Researcher: What is the target, and where does the binder sit?

Modeller: The target comes from DNA polymerase III subunits gamma and tau of Alphaproteobacteria. The site is a largely hydrophobic surface of helices and strands, bordered by arginines and a serine-bearing loop. All structures and binding effects here are predicted, not measured.

Researcher: The target sequence is: MQFSGKEDIEAPIERVFEEITDFQAFERSALRRGADVKRTDTLRAPGVGMSWHAAFKLRGKQRKVDVSVADYDPPNGITLGLMSASIEGQMIAELVALSRGRTRMTVTLVLQPRSLAARLMMQSLRLARGNLTKRFKVRLAEYAMDVEERYKRSA

The starting binder, 68 residues in three helices, is: MDEETRAYFKRAKEVRKFRREEGELSDEEFMEFAEQFLDEFNILMGFTGEKEMREAERFIEAFREFMK

Structure prediction before any mutation:
Amino acid sequence: MQFSGKEDIEAPIERVFEEITDFQAFERSALRRGADVKRTDTLRAPGVGMSWHAAFKLRGKQRKVDVSVADYDPPNGITLGLMSASIEGQMIAELVALSRGRTRMTVTLVLQPRSLAARLMMQSLRLARGNLTKRFKVRLAEYAMDVEERYKRSA
Amino acid sequence: MDEETRAYFKRAKEVRKFRREEGELSDEEFMEFAEQFLDEFNILMGFTGEKEMREAERFIEAFREFMK
Repeated sequence: MQFSGKEDIEAPIERVFEEITDFQAFERSALRRGADVKRTDTLRAPGVGMSWHAAFKLRGKQRKVDVSVADYDPPNGITLGLMSASIEGQMIAELVALSRGRTRMTVTLVLQPRSLAARLMMQSLRLARGNLTKRFKVRLAEYAMDVEERYKRSA
Repeated sequence: MDEETRAYFKRAKEVRKFRREEGELSDEEFMEFAEQFLDEFNILMGFTGEKEMREAERFIEAFREFMK
């Protein structure tokens, strides 16, 4: 199952890359939501093999996700590998400079089931693919607007 | 409840019946799995904002009621 969205951001490509790879900001955001996030690699610099274990507490239950950097190409893009108990996937962010102050960001999410039960449930989600795609694109647009606003305040 | 949500719930009920008849999951085991799957799906989709998490809770509650 695949979702994709594209947003043009009024910010330089280096700033957009800095925003989408600000892993400490993402860690802080998760902590504010009651999630626990920890590094699971020992790398001293950003790059392929950076990894995290995230635990979300929902309705008294823990939901766990492992995230890794599968490709790292500053300032042009990053690919994250995603793993949970029932789902595996990739998130691919690609950046293209349209001008010195304008960047096109394309985000693709690919999700695959890890079991027969997950496959059957994911096939059932195909019935709502249109609505899920719309929500994904809205979230991407909201994030892109936040990046643009943060840049403008700091410029 | 909109038609897409109803269709999804109906399909999930068929999947639960299939998994029970195959002897792989009891109805209770399936419900726990289905909630885990939905939570993981929402997290991986990036639907982790406060408002989105509340919407996910409402969806799971509606799912439980339908599956009774």

What does F33Q do in the binder's second helix?

Modeller: It ranks worse. F33 lies against target S86, A117 and A118, whereas glutamine keeps only A117. A flexible polar side chain probably covers these small residues less well than a flat ring.

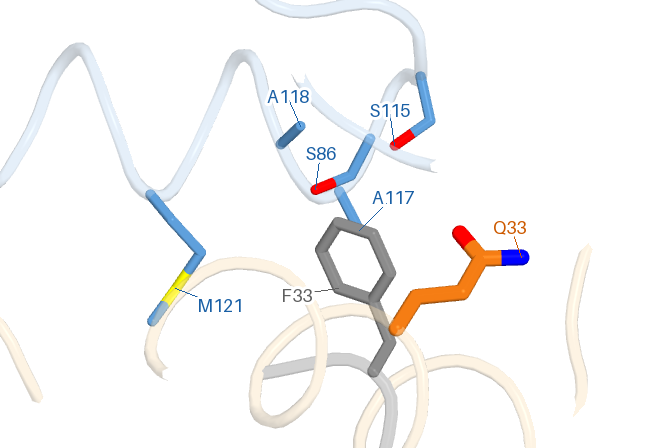
F33Q with target S86, S115, A117, A118 and M121; the old side chain is gray, the new one orange and target residues blue. Each close-up shows one of several predicted models, with close polar atoms joined by dashes; the description keeps to bonds found in a majority of the models.

Researcher: And E52W, in the third helix?

Modeller: Predicted binding improves, making this the running best. Glutamate forms a salt bridge with target R139. Tryptophan instead spreads across R135, V138, R139 and E142, hydrogen-bonding to E142. Charged side chains have hydrocarbon stems, which may offer the ring a useful surface.

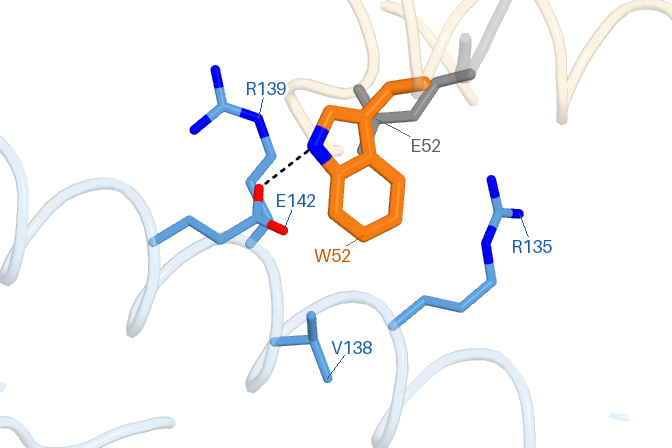
E52W with target R135, V138, R139 and E142.

Researcher: Keeping W52, what about F30V in the second helix?

Modeller: That mutant ranks far worse. F30 touches target M121, while valine finds no lasting partner, probably because it is too short. The binder's N-terminal end also loses hydrogen bonds to target G130 and N131.

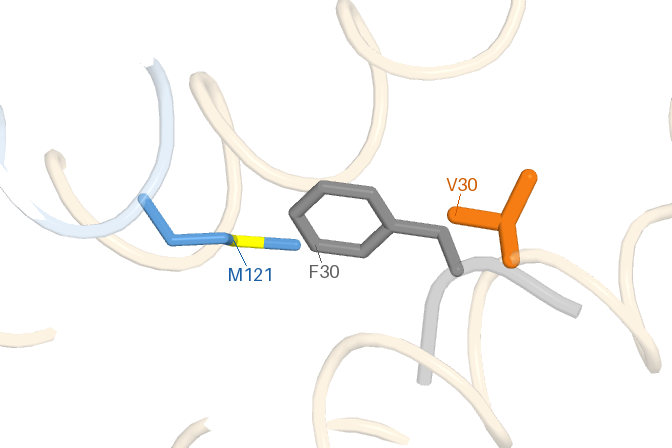
F30V with target M121.

Researcher: F47R, in the loop after that helix?

Modeller: It is predicted to weaken binding. The ring's packing against target R135, F136 and R139 gives way to a positive charge near R135. Lost packing and repulsion may both contribute.

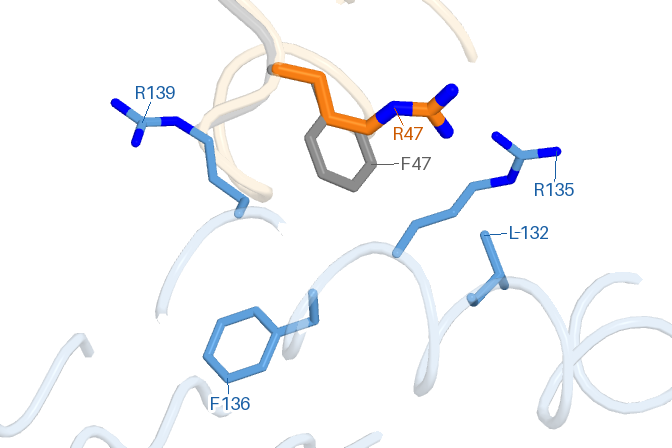
F47R with target L132, R135, F136 and R139.

Researcher: How does E40N fare in the second helix?

Modeller: Predicted binding is greatly reduced. E40 hydrogen-bonds to target S84 and S86, including the S86 backbone. The shorter, neutral asparagine retains only the S84 bond and leans on L82 and I87. The binder shifts, suggesting that glutamate anchors it to this loop.

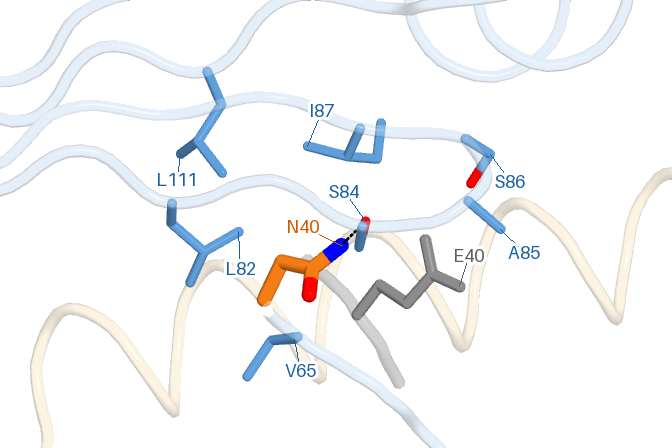
E40N with target L82, S84, A85, S86 and I87.

Researcher: What about A7Y in the first helix?

Modeller: It ranks worse. Both residues contact target L127, so the bulk adds no partner. Binder D2 and E4 lose their hydrogen bonds to the target, perhaps because the helix adjusts to fit the ring.

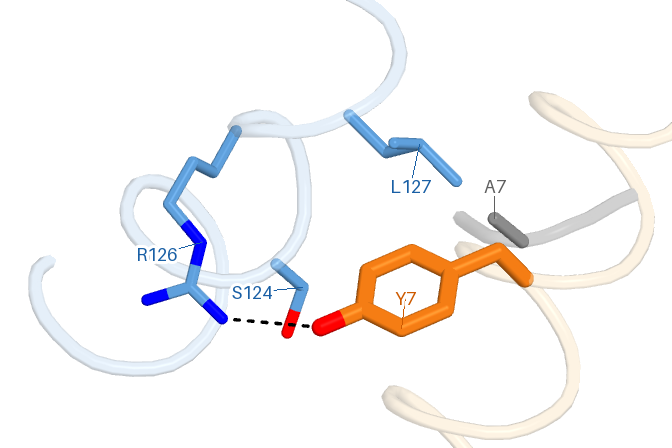
A7Y with target S124, R126 and L127.

Researcher: And W52Q together with E55W, in the third helix?

Modeller: The pair reduces predicted binding. Q52 keeps the contact with target R139 and the hydrogen bond to E142, but covers less surface. W55 rests against target R135 in place of a salt bridge. Either substitution could be responsible.

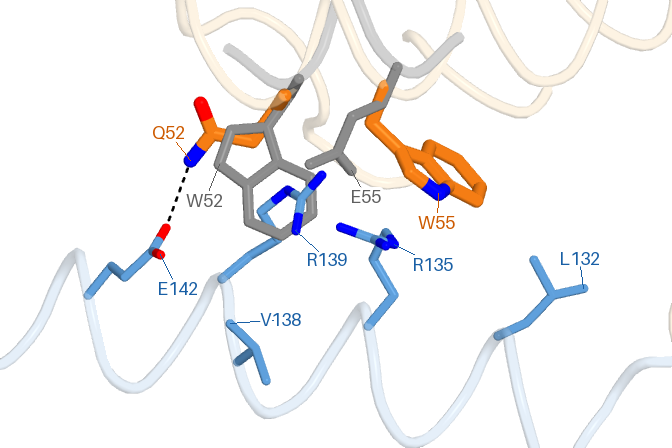
W52Q and E55W with target R135, V138, R139 and E142.

Researcher: Q36V, in the second helix?

Modeller: Predicted binding is essentially unchanged, so Q36 stays. Both side chains lie against target R63, a contact that apparently does not need the amide.

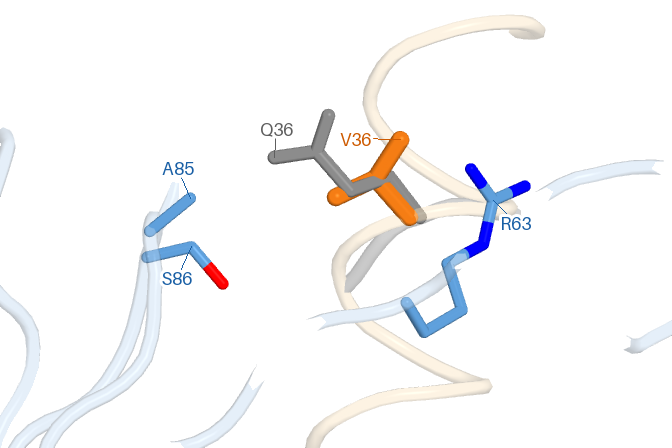
Q36V with target R63, A85 and S86.

Researcher: What does A56W do in the third helix?

Modeller: It ranks about the same and is not kept. Alanine only grazes target R135, and tryptophan makes no consistent contact despite its size.

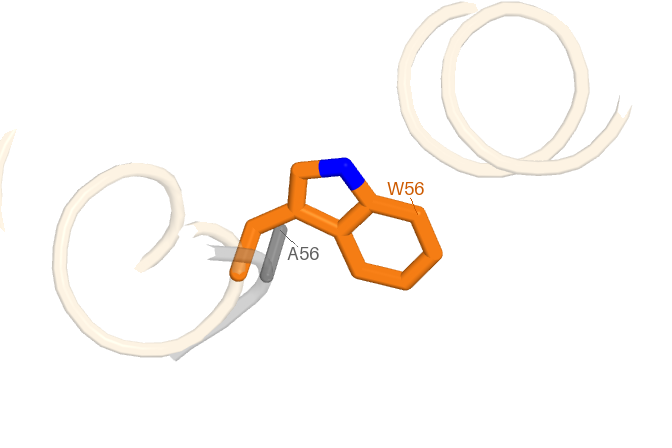
A56W, with no target residue near enough to draw.

Researcher: And F41Y, in the second helix?

Modeller: Again, predicted binding is about level, and F41 stays. It sits among hydrophobic target residues M1, F3, I87, L111, L125 and L132. Tyrosine loses M1 and I87 but keeps the rest, so its hydroxyl seems tolerated.

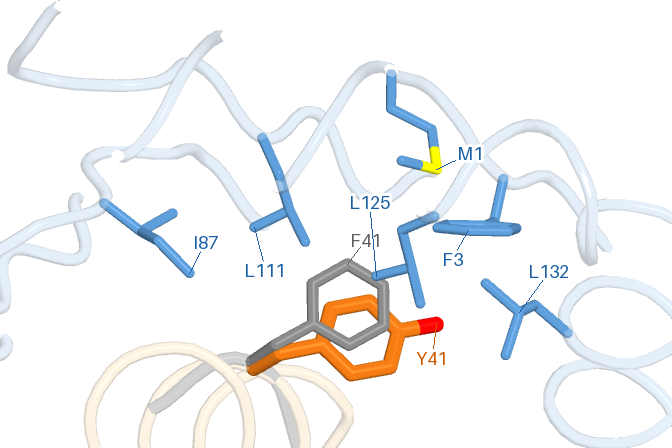
F41Y with target M1, F3, I87, L111, L125 and L132.

Researcher: What happens with F33N?

Modeller: This mutant ranks worse. In the running best, F33 covers target S86, A117, A118 and M121. Asparagine hardly reaches A117, and the binder changes position. As with glutamine, an amide seems a poor replacement for the ring.

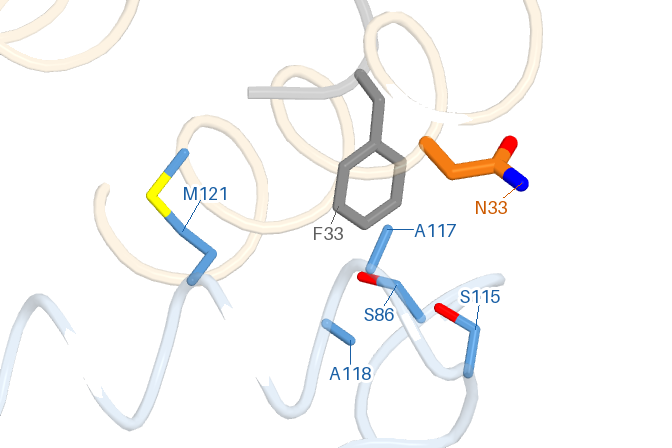
F33N with target S86, S115, A117, A118 and M121.

Researcher: Y8F, in the first helix?

Modeller: It is predicted to strengthen binding and joins W52 in the running best. Both rings contact target M121, S124 and L125, so the contacts do not explain the gain. Possibly this mostly nonpolar patch suits a ring without a hydroxyl.

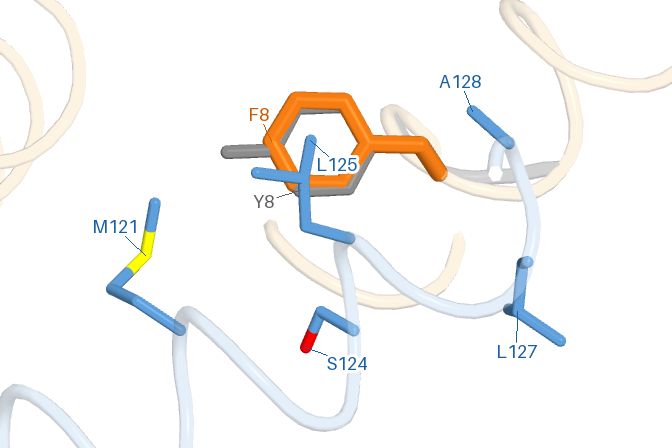
Y8F with target M121, S124, L125, L127 and A128.

Researcher: How does F41N compare with that design?

Modeller: It ranks about the same and is not carried forward. Asparagine only brushes the hydrophobic cluster that phenylalanine fills. Binder M45 and F47 gain contacts with target L132 and R139, respectively, which might compensate, but the tolerance has no clear explanation.

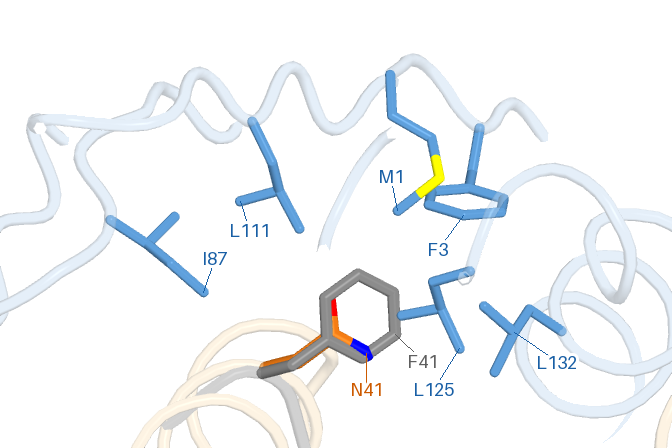
F41N with target M1, F3, I87, L111, L125 and L132.

Researcher: What about E4Q in the first helix, with W52D?

Modeller: Predicted binding is roughly unchanged, and neither is kept. Q4 preserves glutamate's hydrogen bonds to the backbone of target G130 and N131. D52 exchanges tryptophan's broad contact for salt bridges with target R135 and R139. The separate effects are unknown.

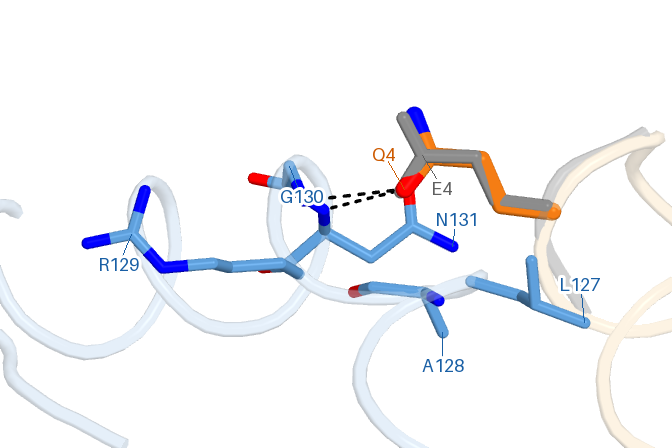
E4Q with target A128, G130 and N131.

Researcher: And R19L in the first helix, with A56H?

Modeller: Together they rank better, and both enter the running best. R19 touches target L120, while leucine touches both A117 and L120, plausibly suiting that nonpolar patch. H56 skims target L58 and R59 instead of R135. Neither substitution can be credited alone.

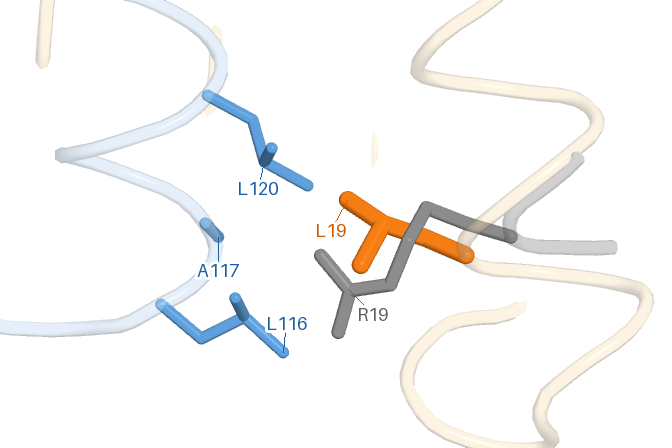
R19L with target L116, A117 and L120.

Researcher: On that background, what do E4Q and W52E do?

Modeller: The mutant ranks about level, so the running best stands. Q4 keeps its backbone hydrogen bonds and adds a bond to target N131. E52 replaces the ring's contacts with a salt bridge to target R139. Since E52W alone improves the earlier prediction, Q4 might offset a loss, although the background also differs.

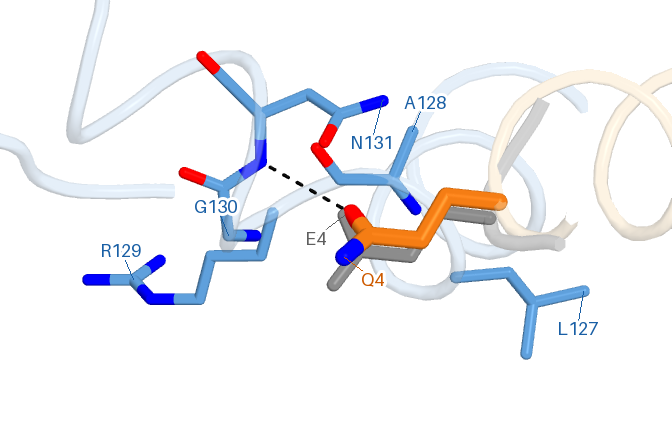
E4Q with target A128, G130 and N131.

Researcher: Which design is best overall?

Modeller: The one carrying Y8F, R19L, E52W and A56H. It ranks far better than the start, and its interface is predicted with confidence.

Its sequence is: MDEETRAFFKRAKEVRKFLREEGELSDEEFMEFAEQFLDEFNILMGFTGEKWMREHERFIEAFREFMK

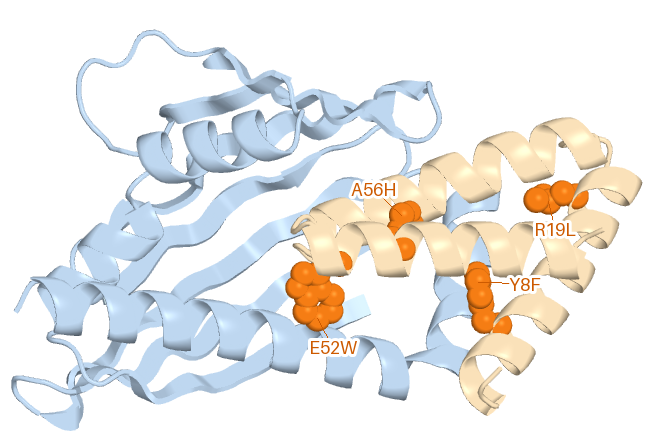
The final complex, with the target pale blue, the binder pale orange and side chains that differ from the start as orange spheres.

Researcher: What does this target want from a binder?

Modeller: The predictions favor phenylalanines at binder positions 8, 30 and 33, along the target helix bearing A117 and M121, and glutamate at 40 for the serine loop. Beside target R135 and R139, they favor binder F47 and W52, although an acidic residue at 52 ranks similarly when paired with Q4. Binder L19 and H56 are favored as a pair.

In the model, binder F37, L44 and M45 cover the hydrophobic center, and D39 pairs with target R59 and R63, but no substitution tests them. Positions 36 and 41 tolerate the replacements tried, so many contacts need not make a residue essential.

The predictions argue against shrinking position 30 to valine, placing amides at 33 or asparagine at 40, enlarging position 7 to tyrosine, and putting arginine at 47 beside the target's own positive charges.